Side-chain swaps in a nanobody against a VapC ribonuclease

The target was a VapC toxin family PIN domain ribonuclease from unclassified Bacteroidota.

Target sequence: MTYGFDTGFFYRLLDNPDAEAHVREIWAEVLHGTATGVLSFLVCFELYRHGLRGSLPREQTETLVADLPKACRVTPVSSLARCERTARLAHGNGLSMADAFILEAALDHRAERIYTTDADMQRYEGDDLEIVLL

Starting nanobody, numbered sequentially along the chain: QVQLQESGGGLVQAGGSLRLSCAASGSIDRNYVIGWYRQAPGKQRELVAVIVNGRTHYADSVKGRFTISRDNAKNTVYLQMDSLRPEDTAVYYCNAINLRNIVKHYWGQGTQVTVSS

A model of the two together, with the target as the first chain:
């Protein structure tokens, strides 16, 4: 199984000393290698910003983000072709820039699901992956 | 600091059963996930089973034969191994991973399981 994640997933993991059971279960699948996690670099960017703003614990957030490449595929924006595809996804589905990059990263890696806290992600109606609202 | 202690290994005939225990102590909380791994001679260590809040996952090679469970009162995770085969012969390790500090893992010392044909 391959899962995409948005920023909100990690926000829930970090914001509460006892993360929700569902969030812990999904994340444990990735850490034990029973699922593959995929992230856009924009997820990492937004998490760093939450740490700098004080909405998440800065040191713990920075430690997690620095280690994410050890557990997940963290994909950069690496070509104009991927930028164009992302722009078309944003335009065609009415998504923000960040949501479109998160969606494109998941599609590029053939993820079966995206776990998100953002209902706007459900505007994507393709049959190729499931949007799971947390 | 988390400490893990495995027990219950031994020698058993093919078709037999064993129950492994992993007692966890120290600063363990709901952000730790406990699982069972095994390593056969000359092979890489592989995941066997994991349990998170009652939900279980198994390697395909053990599905239907092994059952992982947890006793929260004793902070102990069990691996019930039924219908054992010679290919299940390995050192079985308990592992705990921190969900928020993903480089922090703890391993037990391992317990030997030997299945004779």
């Amino acid at each position: 199984m391959t899962y995409g994640f948005d920023t909100g997933f990690f926000y829930r993991l970090l914001d509460n000393p006892d993360a929700e059971a569902h969030v812990r279960e999904i994340w444990a699948e990735v850490l034990h290698g029973t699922a593959t996690g995929v992230l856009s670099f924009l997820v990492c960017f937004e998490l760093y910003r939450h740490g700098l703003r004080g909405s998440l614990p800065r040191e713990q957030t920075e430690t997690l983000v620095a280690d994410l490449p050890k557990a997940c595929r963290v994909t950069p924006v690496s070509s104009l072709a991927r930028c164009e595809r992302t722009a078309r996804l944003a335009h065609g589905n009415g998504l923000s820039m960040a949501d479109a990059f998160i969606l494109e990263a998941a599609l590029d890696h053939r993820a079966e699901r995206i776990y998100t806290t953002d209902a706007d992600m459900q505007r994507y109606e393709g049959d190729d992956l499931e949007i799971v609202l947390l | 600091q988390v400490q893990l202690q495995e027990s219950g290994g031994g020698l058993v005939q093919a078709g037999g059963s064993l129950r492994l225990s992993c007692a966890a102590s120290g600063s363990i909380d709901r952000n730790y996930v406990i699982g069972w791994y095994r390593q056969a001679p000359g092979k890489q260590r592989e995941l066997v089973a994991v349990i998170v809040n009652g939900r279980t996952h198994y390697a395909d090679s053990v599905k239907g034969r092994f059952t992982i469970s947890r006793d929260n009162a004793k902070n102990t995770v069990y691996l019930q191994m039924d219908s054992l085969r010679p290919e299940d012969t390995a050192v079985y390790y308990c592992n705990a991973i921190n969900l928020r500090n993903i480089v922090k893992h703890y391993w037990g010392q391992g317990t030997q399981v030997t299945v004779s044909s």

Every structure and outcome here came from computer prediction, not from laboratory measurement.

1. The first variant put aspartate in place of the nanobody's Arg30, and serine in place of both Val33 and Arg100. On the target, Arg30 had formed a salt bridge with Asp18, Val33 had rested on Ala28 and His32, and Arg100 had touched Pro17 and hydrogen-bonded to the Leu13 backbone. Predicted affinity was much lower than at the start. No reliable pose emerged, and the three swaps could not yet be told apart.

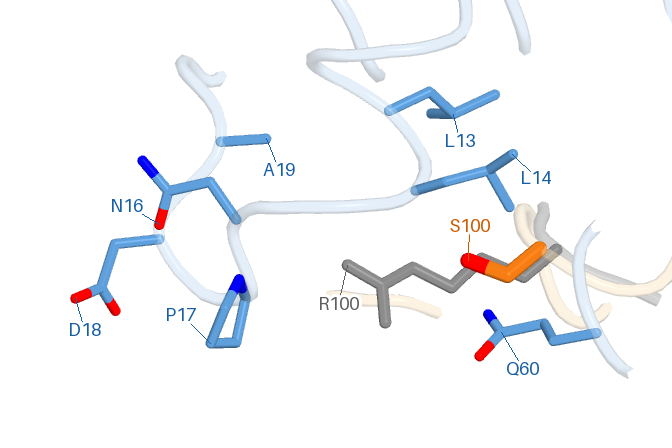
Serine (orange) in place of Arg100 (gray), with target residues including Leu13, Pro17 and Asp18 in blue. In every panel, a dashed line is a polar contact in that particular model; a bond that most other predictions lack is treated as absent in the text.

2. Next came serine in place of Arg100 alone, replacing the CDR3 side chain that reached the target's Leu13 and Pro17. Again predicted affinity was far lower, with no dependable pose. This swap was enough by itself, probably because serine was too short to cover that patch. The starting design remained the current lead.

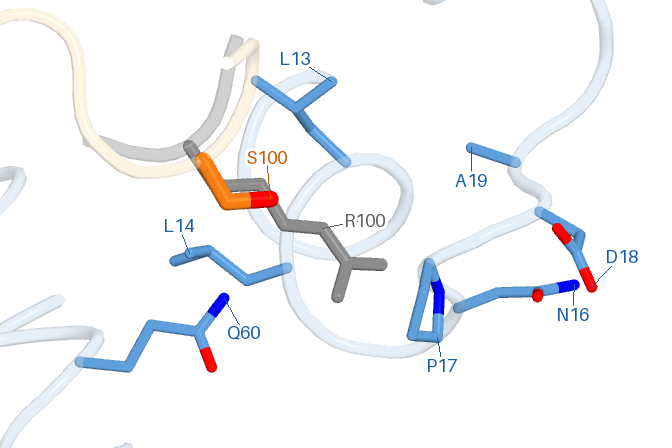
Serine in place of Arg100, near the target's Leu13, Leu14 and Pro17.

3. We turn to alanine in place of Val103, a CDR3 residue that lay against the target's Asp67 and Lys70. Predicted affinity was higher, and this variant became the current lead. Ala103 made no lasting contact, but neighboring Asn101 now touched the target's Thr63, while Ile102 gave up Trp27 and gained a backbone hydrogen bond to Asp67. The smaller side chain may have let the loop settle more comfortably.

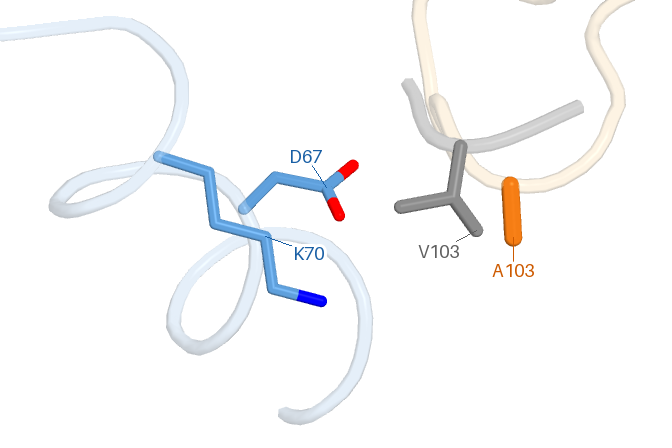
Alanine in place of Val103, with the target's Asp67 and Lys70.

4. This variant had threonine in place of Val50, which sat in CDR2 against the target's His32, and tyrosine in place of Arg100, which bonded to the Leu13 backbone. The pair gave higher predicted affinity, and both were carried forward. Thr50 stayed on His32, while Tyr100 kept the hydrogen bond and also covered Leu13, Leu14 and Gln60. An aromatic ring plausibly suited those leucines, though neither swap was tried alone.

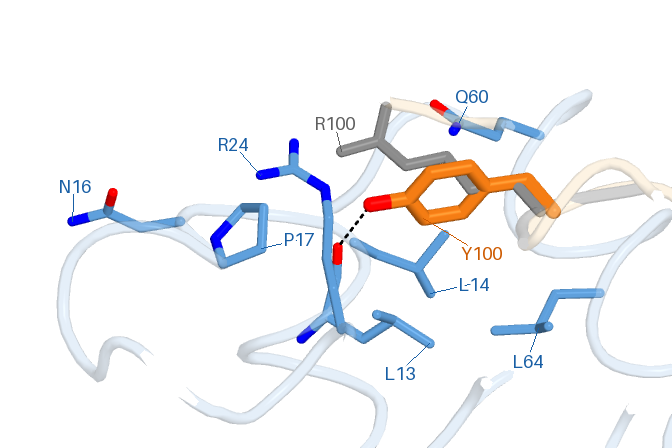
Tyrosine in place of Arg100, among the target's Leu13, Leu14 and Gln60.

5. Then came arginine in place of Asn101, the CDR3 residue touching the target's Thr63. Compared with the current lead, predicted affinity was much lower. Arg101 still met Thr63, and the loop's contacts shifted: Leu99 lost the target's Ala28, and Ile102 traded Lys70 for Trp27 and Leu31. Those mixed changes did not explain so large a drop.

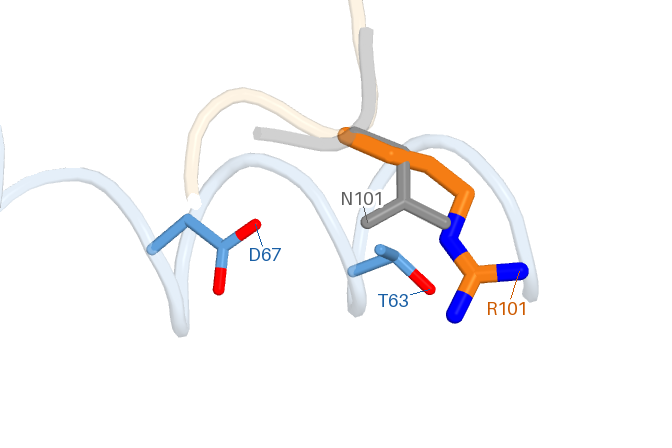
Arginine in place of Asn101, beside the target's Thr63 and Asp67.

6. Here arginine went in place of Val33 in CDR1, and isoleucine in place of Thr50. Both old residues had touched the target's His32, and Val33 also Ala28. The result was a far lower predicted affinity. Ile50 still met His32, and Arg33 kept Ala28 and gained a backbone hydrogen bond with His32, but its positive charge lay near the target's Arg24. Repulsion was one possible cause, though either swap could have contributed.

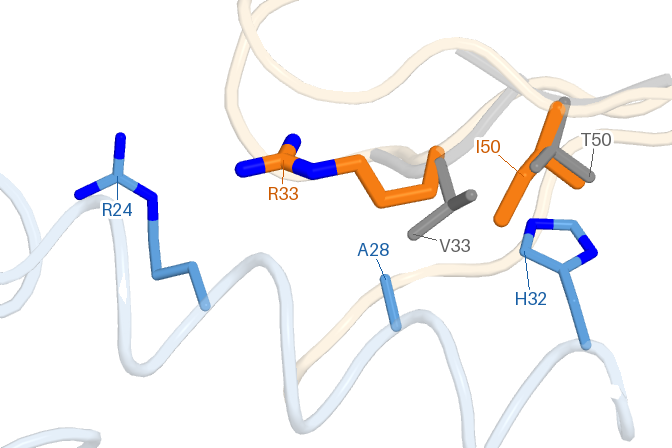
Arginine in place of Val33 and isoleucine in place of Thr50, with the target's Arg24, Ala28 and His32.

7. Now consider tyrosine in place of Asn53, a CDR2 residue resting on the target's Glu25. Predicted affinity came out lower. The ring spread over Ala21, Arg24 and Glu25, while the nanobody's Ile97 lost touch with His32. Extra bulk on this charged stretch of helix may have nudged the nanobody out of position.

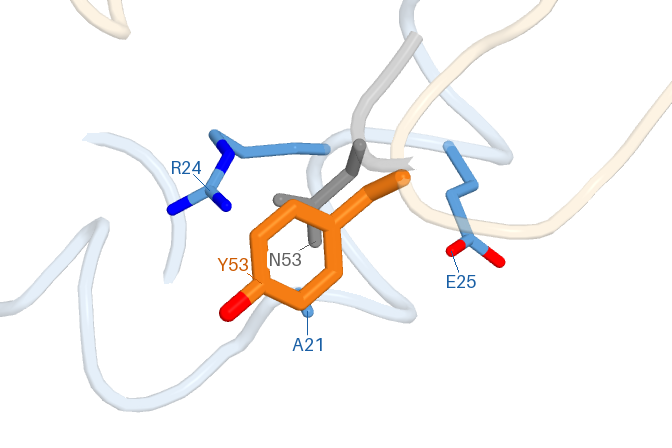
Tyrosine in place of Asn53, near the target's Ala21, Arg24 and Glu25.

8. The next variant combined glycine in place of Asn53 with histidine in place of Leu99. Asn53 had touched the target's Glu25, and Leu99, in CDR3, had lain across Arg24, Trp27 and Ala28, with a backbone hydrogen bond to Trp27. Predicted affinity was far lower, and the complex could not be placed with confidence. Histidine may have been too polar for that site, but glycine also removed a side chain and could have loosened CDR2.

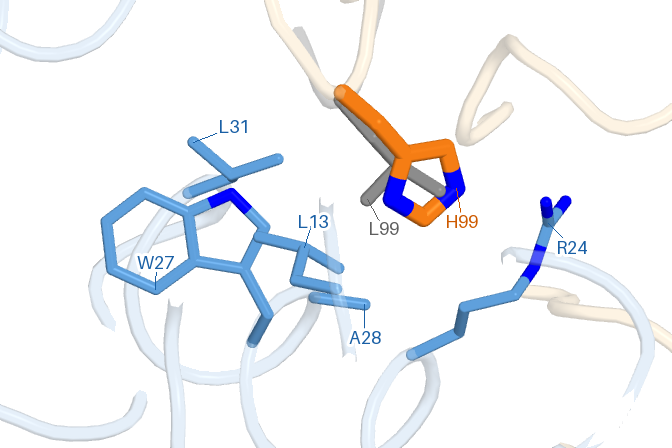
Histidine in place of Leu99, with the target's Arg24, Trp27 and Ala28.

9. A single CDR3 swap followed, aspartate in place of Ile97, which leaned on the target's His32. It left predicted affinity much lower and produced no trustworthy pose. The likely trouble was a charge, costly to strip of water, where a hydrophobic side chain had been, close to the target's Leu31.

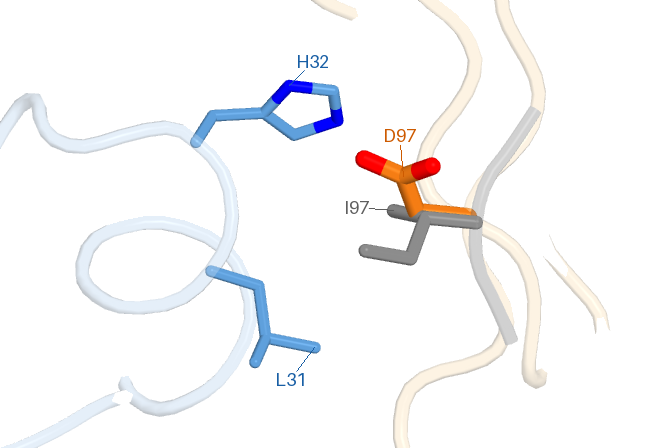
Aspartate in place of Ile97, overlaid on the earlier design's pose, with the target's Leu31 and His32.

10. We move to valine in place of Leu99 and isoleucine in place of Tyr100. Leu99 had covered the target's Arg24, Trp27 and Ala28, and Tyr100 its Leu13, Leu14 and Gln60. Together the swaps lowered predicted affinity. Val99 reached only Trp27 and Leu31, Ile100 kept the packing without the hydrogen bond to Leu13, and Ile102 lost its backbone bond to Asp67. These smaller, branched side chains perhaps filled the surface less well.

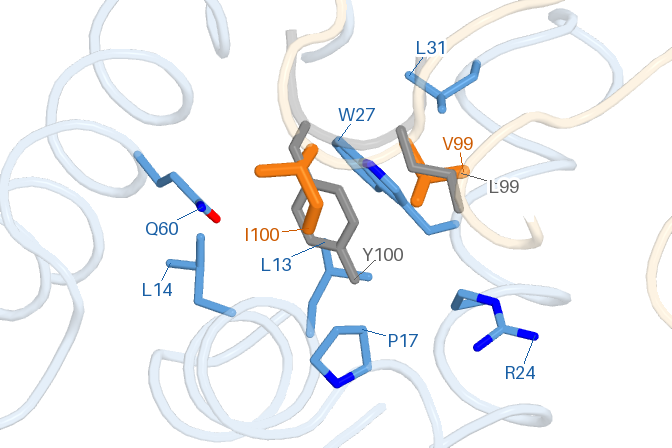
Valine in place of Leu99 and isoleucine in place of Tyr100, with the target's Leu13, Leu14 and Trp27.

11. Three rings arrived together: tyrosine in place of both Arg30 and Asn53, and phenylalanine in place of Leu99. The old residues had contacted the target's Asp18, Glu25 and the patch around Trp27, respectively. Predicted affinity was lower than for the current lead. Both tyrosines hydrogen-bonded with the target's Arg24, but the Asp18 salt bridge vanished, and Phe99 exchanged Ala28 for Leu31. Tyr53 had already been unfavorable alone, so the other two swaps were hard to judge.

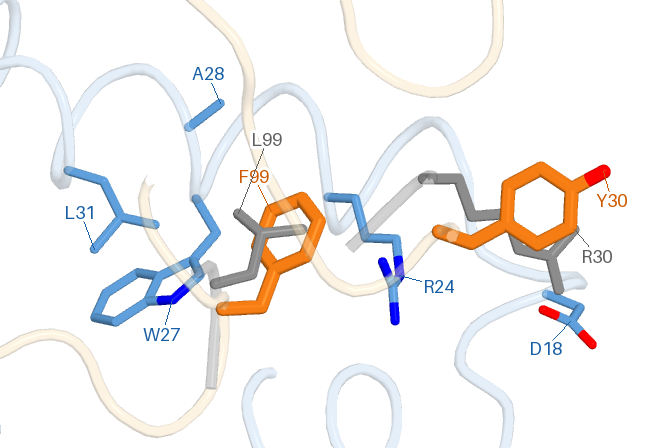
Tyrosine in place of Arg30 and phenylalanine in place of Leu99, with the target's Asp18, Arg24 and Trp27.

12. Another variant carried aspartate in place of Asn53, lysine in place of Arg55 and phenylalanine in place of Tyr100. The two CDR2 residues had touched the target's Glu25, and Tyr100 had packed around Leu13 and bonded to its backbone. With a higher predicted affinity, this became the current lead. Asp53 lay against Ala21 and Arg24, Lys55 stayed on Glu25, and Phe100 kept the packing without the hydrogen bond, which thus seemed dispensable. A negative charge beside Arg24 may have helped, but no swap could be credited individually.

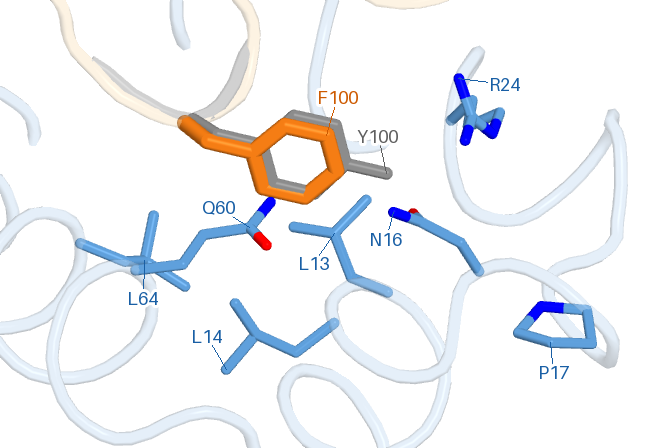
Phenylalanine in place of Tyr100, among the target's Leu13, Leu14 and Gln60.

13. Staying in CDR2, we have arginine back in place of Lys55, which touched the target's Glu25, and lysine in place of His57, which only grazed Thr34. Predicted affinity was higher, and both swaps joined the current lead. Arg55 formed a salt bridge with Glu25 and reached Ala21 and His22, while Lys57 touched Glu25 and formed a salt bridge with Glu29. The two positive side chains appeared to complement the glutamates, which sat one helical turn apart.

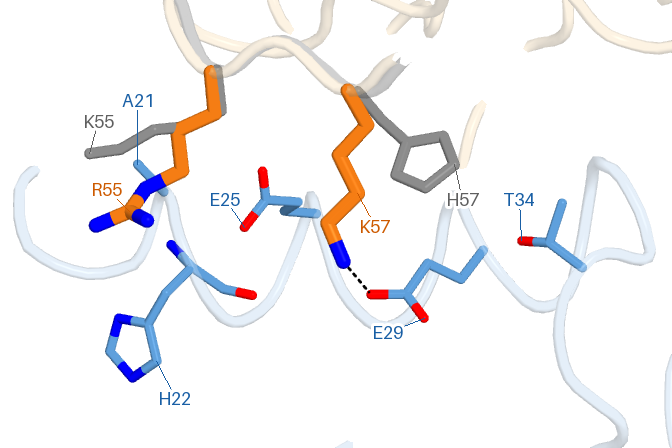
Arginine in place of Lys55 and lysine in place of His57, facing the target's Glu25 and Glu29.

14. Back in CDR1, tyrosine went in place of Arg30 and phenylalanine in place of Asn31, alongside isoleucine in place of Thr50 in CDR2. Arg30 and Asn31 had both hydrogen-bonded with the target's Arg24, and Thr50 had touched His32. This time predicted affinity was far lower, and no credible pose was found. Disturbing the polar contacts around Arg24 could have been responsible, as could extra bulk at His32.

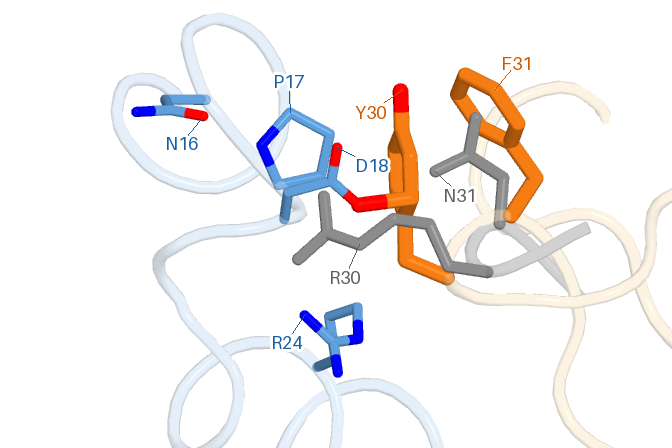
Tyrosine in place of Arg30 and phenylalanine in place of Asn31, near the target's Asp18 and Arg24.

15. Two charges came next, arginine in place of Thr50 and aspartate in place of Val52. Thr50 had rested on the target's His32, and Val52 on Arg24 and Glu25. Much lower predicted affinity followed. Arg50 formed a salt bridge with Glu25 and Asp52 with Arg24, yet the nanobody's Leu47 and position 50 both left His32, and Arg30 and Asn31 lost contacts with Arg24. The new ion pairs apparently did not repay the lost close fit.

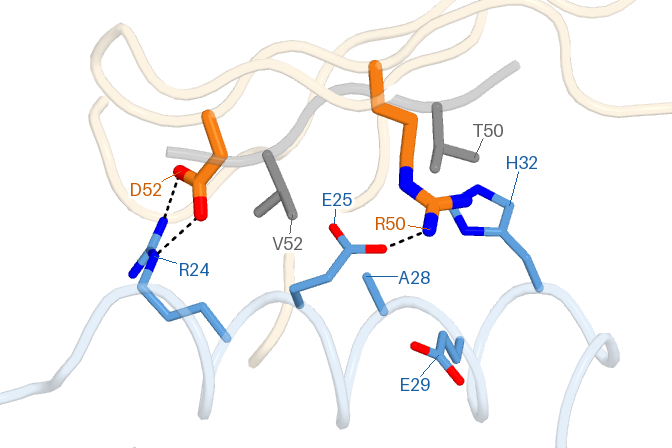
Arginine in place of Thr50 and aspartate in place of Val52, with the target's Arg24, Glu25 and His32.

16. This variant put glutamate in place of Leu99, which covered the target's Arg24, Trp27 and Ala28, and tyrosine in place of Phe100, which covered Leu13, Leu14 and Gln60. Predicted affinity was much lower. Tyr100 restored the bond to the Leu13 backbone, and Glu99 formed a salt bridge with Arg24 but lost Ala28, while the nanobody's Arg30, Asn31 and Asp53 all lost contacts with Arg24. Since tyrosine had served in earlier leads, a charge against Trp27 was the likelier cause.

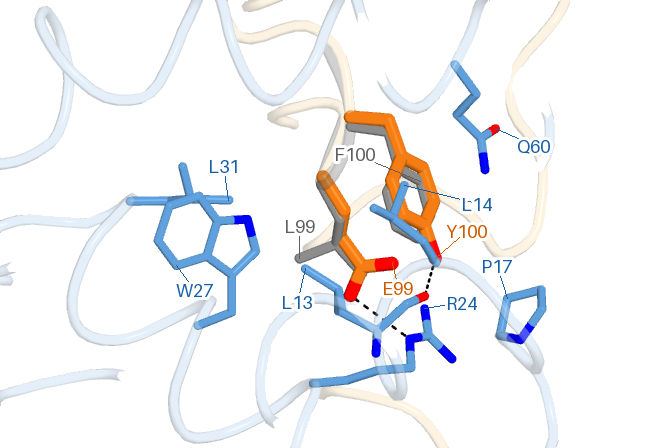
Glutamate in place of Leu99 and tyrosine in place of Phe100, with the target's Leu13, Arg24 and Trp27.

The best design overall was variant 13, with a confidently modelled interface and much higher predicted affinity than the start. It carried Thr50, Asp53, Lys57, Phe100 and Ala103, with the original Arg55 restored.

Final nanobody: QVQLQESGGGLVQAGGSLRLSCAASGSIDRNYVIGWYRQAPGKQRELVATIVDGRTKYADSVKGRFTISRDNAKNTVYLQMDSLRPEDTAVYYCNAINLFNIAKHYWGQGTQVTVSS

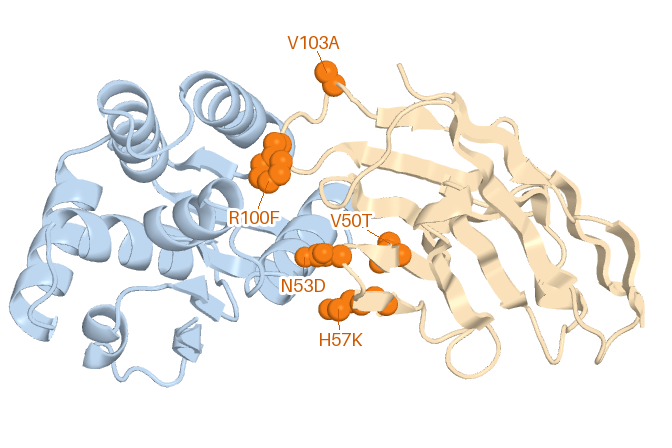
The whole final complex, with the target pale blue, the nanobody pale orange and the side chains that differ from the start as orange spheres.

So what did this target want? In CDR3, the predictions favored hydrophobic side chains: Ile97 against the target's Leu31 and His32, Leu99 against Trp27 and Ala28, and an aromatic ring at 100 over Leu13 and Leu14. They preferred asparagine to arginine at 101, and a small residue at 103, with the backbone of Ile102 bonding to the target's Asp67.

Elsewhere, the favored design surrounded the target's His32 with Val33, Thr50 and the framework's Tyr37 and Leu47. It met the target's Arg24 with Arg30, Asn31, Val52 and a salt bridge from Asp53, and matched Glu25 and Glu29 with positive side chains at 55 and 57.

Among single swaps, the predictions argued against serine at 100, aspartate at 97, arginine at 101 and tyrosine at 53. Less directly, they argued against replacing Leu99 or putting charges at 33, 50 and 52. New salt bridges accompanied higher predicted affinity when the surrounding packing survived, and lower predicted affinity when they displaced it.